# Reading a minibinder interface on a DUF2200 protein

The binder covers a largely helical surface of its target, a DUF2200 domain-containing protein from Lactobacillales, where hydrophobic side chains lie among charged ones and a loop offers its backbone for hydrogen bonds.

Target sequence: MKEEVDEIICWLTGYSQTELEYQLQKQVTFEQFFAEAPVPNPSRSLITGVVCGVRVEDIEDNLMKEIRYLDKMIDELAKGKKMEKILRS

Starting 67-residue minibinder: PPRRRRLLRSVREAILEIAKERLGLGNLSPEEEVEVVKRAARSIVTMQDFYRVLEEAEREEEEEEQQ

This is the structural model for those sequences.
């Protein structure tokens, strides 16, 4: 699970595994973590779906959008979706 | 067979739970939950905190499998 979560986060943000570990060591908040992402993945816009009646486009806060993308991908992992399907391309 | 992925249900819920513990908060309305998550993600909850929750979830699954 941790390795798969790391892979999802690296896909979303452009961090390498080493950069991810460095950011964790710095104890960055979620906001700082996403703000320092080197290459936000443009394919994250392919992550869609309504969960509990909330539309993605109704989320105006950029940080909350990034958390929502991560949340959806981790939910898919928890439901057994294959990594190749989770990591949109 | 045990479900390996059931322990982490959502990142948003993890942030909220950590924030409520650290701020001493009780029941929140849906609107309050949104604001608490936003504040916590900005200034209270770290990515390291999230990974600790993830590691605890994995450890609990391993202990259950040893029985």
């Amino acid at each position: 699970m941790k390795e798969e979560v790391d892979e999802i986060i690296c896909w979303l943000t452009g961090y390498s595994q080493t950069e991810l570990e460095y950011q964790l060591q710095k104890q960055v908040t979620f906001e700082q973590f996403f703000a320092e992402a080197p290459v936000p993945n443009p394919s994250r816009s392919l992550i869609t779906g309504v969960v509990c009646g909330v539309r993605v486009e109704d989320i105006e806060d950029n940080l909350m959008k990034e958390i929502r993308y991560l949340d959806k991908m981790i939910d898919e992992l928890a439901k057994g979706k294959k990594m190749e399907k989770i990591l949109r391309s | 067979p045990p479900r390996r992925r059931r322990l982490l249900r959502s990142v948003r819920e993890a942030i909220l739970e950590i924030a409520k513990e650290r701020l001493g908060l009780g029941n929140l309305s849906p609107e309050e939950e949104v604001e608490v998550v936003k504040r916590a993600a900005r200034s209270i909850v770290t990515m390291q905190d999230f990974y600790r929750v993830l590691e605890e979830a994995e450890r609990e699954e391993e202990e259950e499998e040893q029985q």

Binder helix 1 meets target F30 and D71, helix 2 covers target M64 and E31, and helix 3 reaches the target's N-terminal end. All structures are computed, and every effect on binding is judged from a modelled interface rather than measured. Each binder mutant is built on and compared with the reference, the best design so far.

## R to S at position 12

Q: What follows from swapping R to S at position 12, in helix 1?

A: Predicted affinity increases. Arginine forms a salt bridge with target D71 but sits near the positive target R68. Serine hydrogen-bonds to both, probably relieving repulsion while keeping a polar link. This mutant becomes the reference.

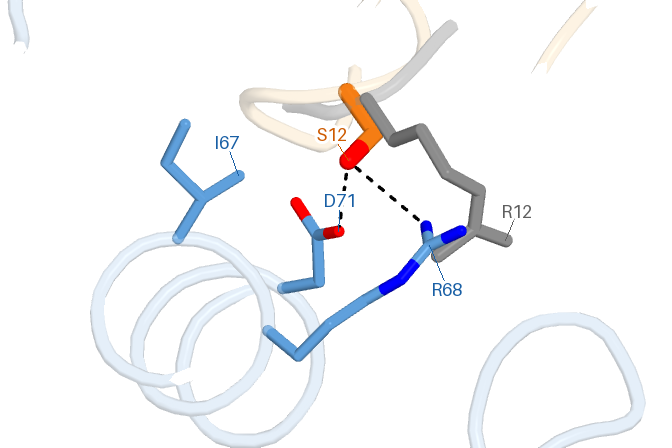
R to S at position 12 near target I67, R68 and D71, with the old side chain gray, the new one orange and target residues blue. Throughout, dashed lines are the polar contacts of just the one model drawn; a bond that most other predictions lack is treated as absent in the text.

## S to T at position 43, M to Q at position 47

Q: How does the binder fare with threonine in helix 2 and glutamine in helix 3?

A: Predicted affinity decreases sharply. Position 43 only grazes target T29 either way. Glutamine keeps methionine's contacts and adds target L24, but its polar amide probably suits target F30 and F33 poorly. Neither swap is tested alone.

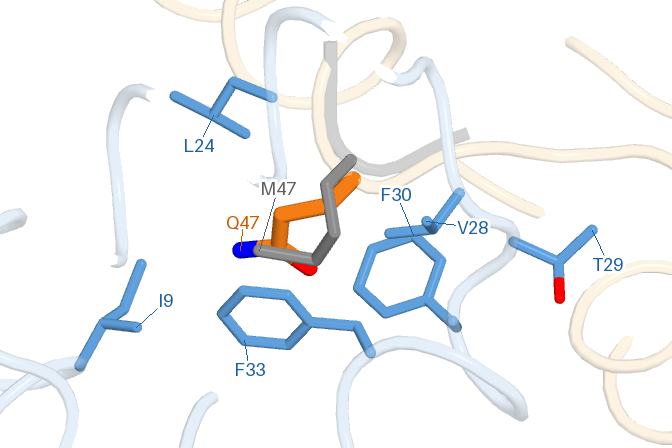
M to Q at position 47, with target L24, V28, F30 and F33.

## M to A at position 47, E to D at position 58

Q: What if both these helix 3 side chains get shorter?

A: The pair is predicted to diminish binding. Alanine still touches target F30 and F33, though it presumably fills less space. Aspartate keeps a hydrogen bond to the backbone of target K2 but loses the one to target M1. Either swap could be responsible.

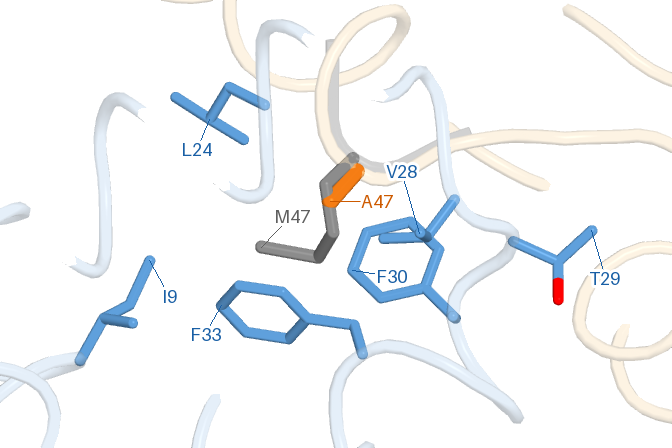
M to A at position 47, beside target V28, F30 and F33.

## Q to R at position 48

Q: How does arginine compare with glutamine at this helix 3 site?

A: Predicted affinity decreases. Both rest against target Q27, but only glutamine hydrogen-bonds to it, suggesting that the pairing of the amides matters.

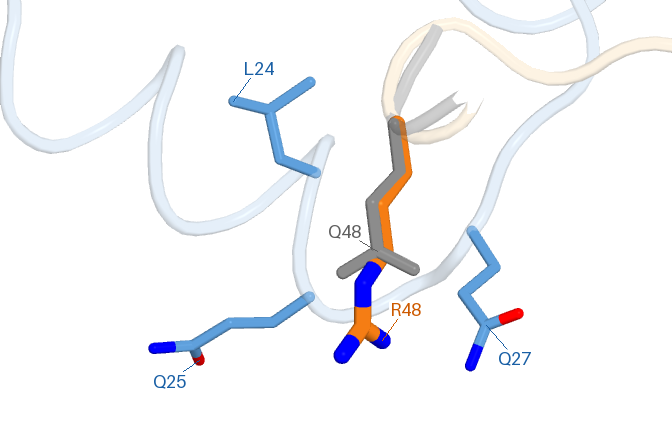
Q to R at position 48, with target L24, Q25 and Q27.

## S to N at position 12

Q: What happens when this serine becomes asparagine, also neutral and polar?

A: Binding is predicted to diminish. The backbone hydrogen bond to target D71 survives, but serine's side-chain bonds to target R68 and D71 disappear. The site seems to need the short hydroxyl's geometry as well as neutrality.

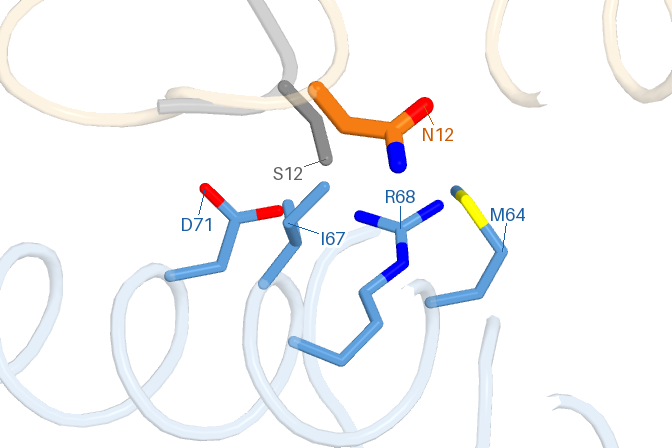
S to N at position 12, near target R68 and D71.

## R to K at position 42, Q to R at position 48

Q: What does lysine in helix 2 do alongside arginine in helix 3?

A: Together they decrease predicted affinity. Lysine keeps the positive charge but loses the salt bridges to target E31 and D61. Position 48 again loses its hydrogen bond to target Q27. Since that swap is unfavorable alone, lysine's share is uncertain.

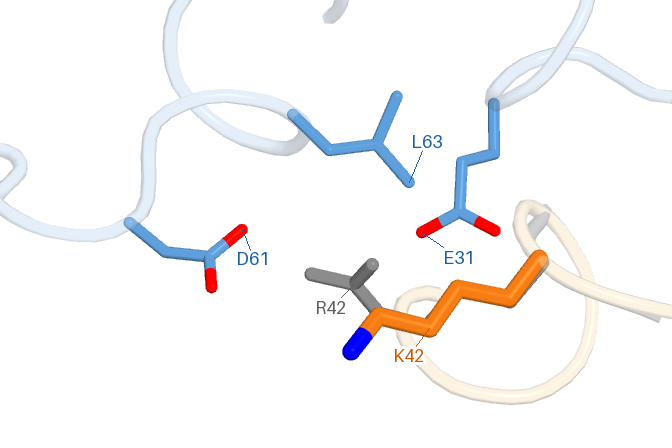
R to K at position 42, with target E31, D61 and L63.

## A to E at position 57

Q: What comes of placing glutamate in helix 3, at the edge of the interface?

A: Modelled affinity decreases. Alanine only brushes target M1, and glutamate finds no lasting partner. Far along the chain, binder R5 and L8 lose contact with target A78 and L77, respectively. The local contacts do not explain the result.

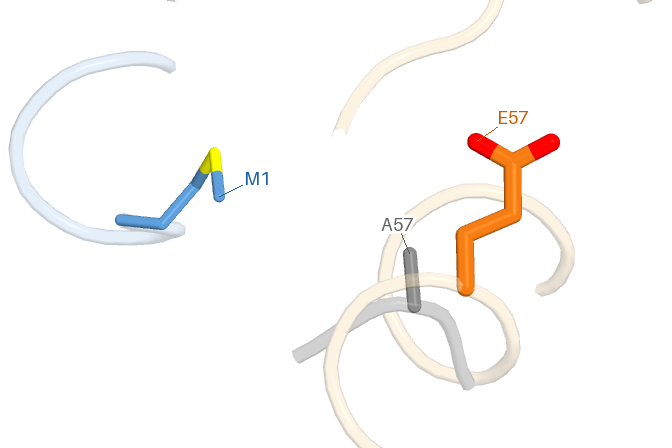
A to E at position 57, with target M1.

## R to P at position 3, V to P at position 11

Q: What about prolines in both the opening loop and helix 1?

A: This mutant is predicted to diminish binding. Position 3 has little contact to lose. Proline 11 still lies against target F30 and L70 but lacks an amide hydrogen, and the backbone hydrogen bond to target D71 vanishes. That is a plausible cause, though the swaps are not separated.

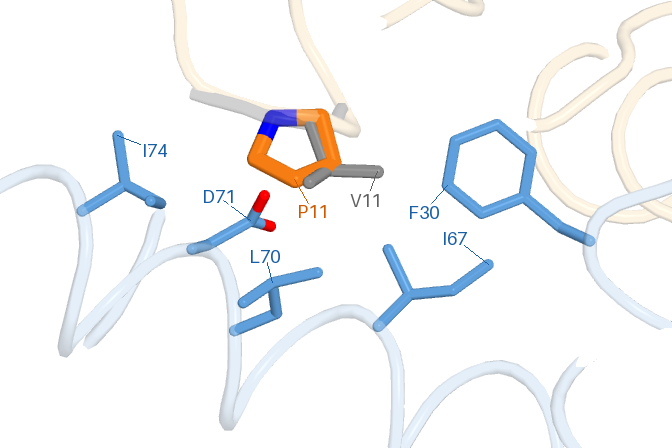
V to P at position 11, among target F30, L70, D71 and I74.

## I to T at position 15, Y to L at position 51

Q: How do threonine in helix 1 and leucine in helix 3 affect the design?

A: There is a large decrease in predicted affinity. Threonine nearly loses touch with target F30. Leucine retains target L24 but gives up tyrosine's contacts with target K2, D6 and I9, including the hydrogen bond to D6. Both losses may contribute.

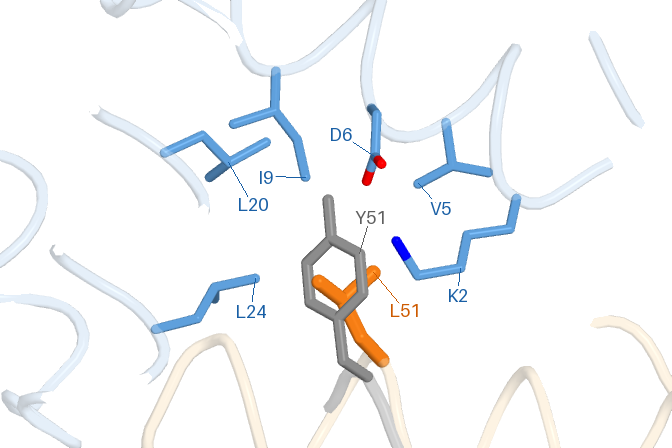
Y to L at position 51, with target K2, D6, I9 and L24.

## S to P at position 10, V to I at position 37

Q: What if proline sits just before helix 1, with isoleucine in helix 2?

A: The pair is predicted to boost binding. Proline keeps contact with target D71, adds target C52 and may steady the start of the helix. Isoleucine offers target M64 a little more hydrocarbon than valine. Their effects cannot be separated, and both enter the reference.

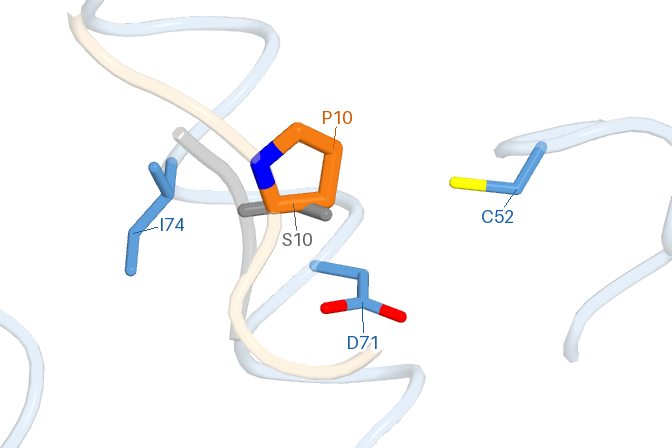
S to P at position 10, near target C52, D71 and I74.

## L to A at position 54

Q: What does trimming this helix 3 leucine to alanine do?

A: It decreases predicted affinity. Leucine nestles against target M1, K2 and V5, whereas alanine makes no consistent contact. A methyl group is probably too short to cover this patch.

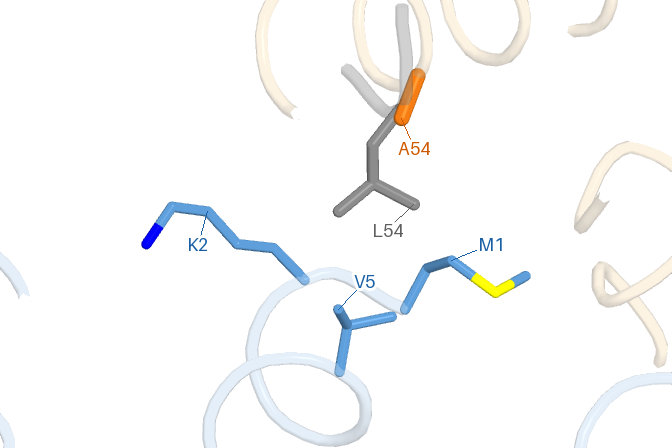
L to A at position 54, with target M1, K2 and V5.

## V to A at position 11, V to E at position 34

Q: What happens when valines give way to alanine in helix 1 and glutamate in helix 2?

A: Computed affinity increases. Alanine preserves the contacts with target F30 and L70 and the backbone hydrogen bond to target D71. Glutamate turns a marginal contact with target R68 into a salt bridge. That pairing may help, but neither swap is isolated. Both carry forward into the reference.

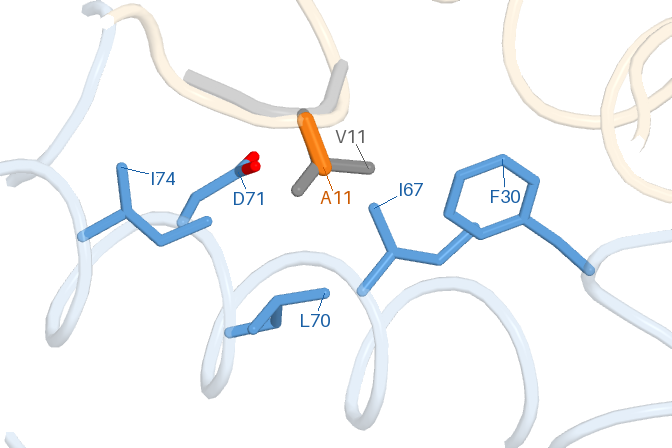
V to A at position 11, among target F30, L70 and D71.

## E to Q at position 13, T to V at position 46

Q: What if helix 1 loses a charge and the loop before helix 3 loses a hydroxyl?

A: Predicted affinity is essentially unchanged. Glutamine eases away from target C52, while valine keeps target Q27 and V28 and adds T29. The effects may be small or may cancel, and the reference stays.

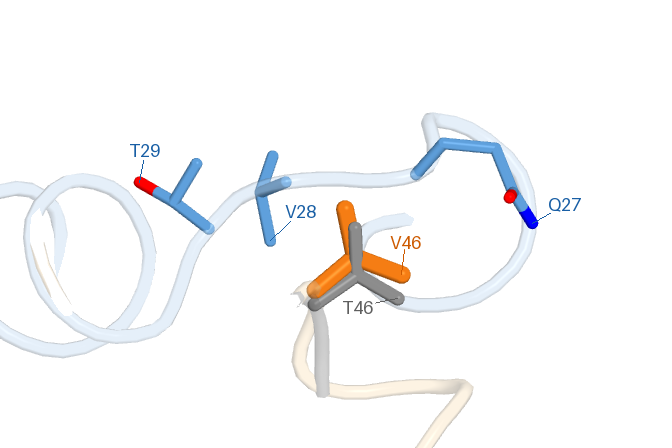
T to V at position 46, with target Q27, V28 and T29.

## T to S at position 46, E to D at position 58

Q: How does serine in that loop fare with aspartate in helix 3?

A: Binding is expected to diminish. Serine loses contact with target V28, and aspartate loses the hydrogen bonds to the backbone of target M1 and K2. Each keeps its functional group, so reduced bulk or reach is the likely problem.

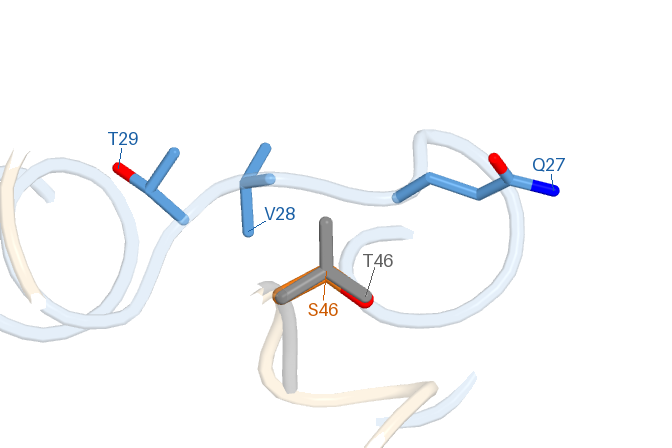
T to S at position 46, beside target Q27, V28 and T29.

## L to W at position 8, T to W at position 46

Q: What do tryptophans do at these two loop positions?

A: They are predicted to diminish binding. Position 8 trades target I74 for V5, and position 46 adds target T29. Meanwhile, binder R5 loses its salt bridge to target E4, and binder Q48 its hydrogen bond to the backbone of target L24. The bulky rings may displace their neighbors.

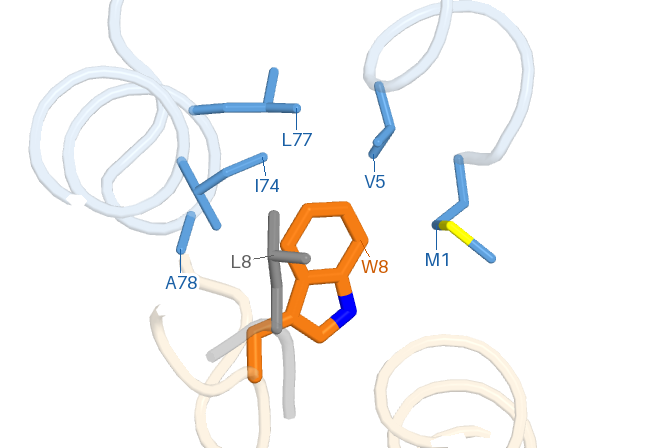
L to W at position 8, with target M1, V5, I74, L77 and A78.

## I to W at position 37, Q to V at position 48

Q: What results from tryptophan in helix 2 and valine in helix 3?

A: Predicted affinity decreases steeply. Tryptophan touches target I67 as well as M64. Valine lies against target L24 and Q27 but cannot make glutamine's hydrogen bonds to them. Those lost bonds, crowding by the ring, or both may be responsible.

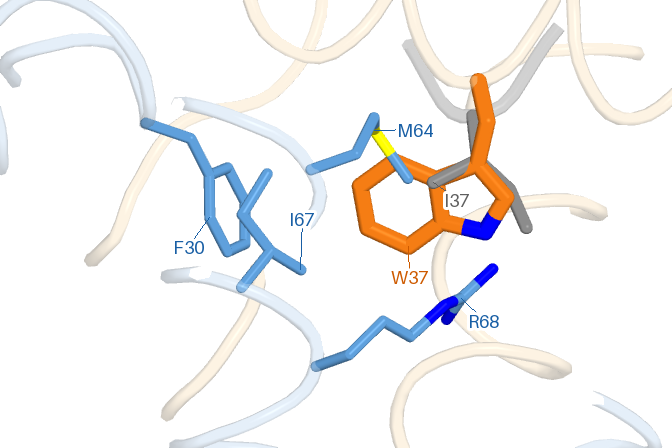
I to W at position 37, near target M64 and I67.

## What this target wants from a binder

The best design carries S to P at position 10, V to A at position 11, R to S at position 12, V to E at position 34 and V to I at position 37. Its modelled interface is confident, and its predicted affinity is far above that of the start.

Final sequence: PPRRRRLLRPASEAILEIAKERLGLGNLSPEEEEEVIKRAARSIVTMQDFYRVLEEAEREEEEEEQQ

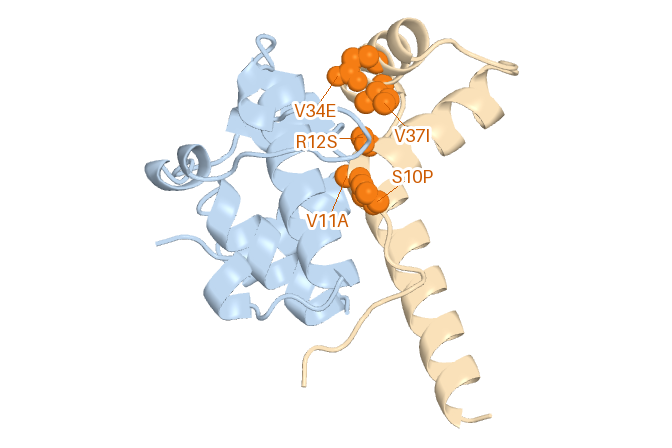
The whole final complex, with the target pale blue, the binder pale orange and side chains that differ from the start as orange spheres.

Around target R68 and D71, the predictions favor serine at binder position 12 and, on evidence from paired swaps, proline at 10, a small residue with a backbone NH at 11 and glutamate at 34. They favor hydrophobic cover for target F30 from binder I15, M47 and F50, for target M64 from binder I37, and for the target's N-terminal end from binder L54.

The preferred model also pairs binder R42 with target E31 and D61, binder Q48 with target Q27, binder Y51 with target D6, and binder E58 with the target's N-terminal backbone. Binder A41 and M47 hold the target loop through backbone hydrogen bonds, and binder position 46 appears to accept either threonine or valine.

Single swaps argue against arginine or asparagine at binder position 12, arginine at 48, alanine at 54 and glutamate at 57. With less certainty about each swap's part, the predictions also disfavor proline at 11, a polar or tiny residue at 47, smaller side chains at 15, 46, 51 and 58, and tryptophan at 8, 37 or 46.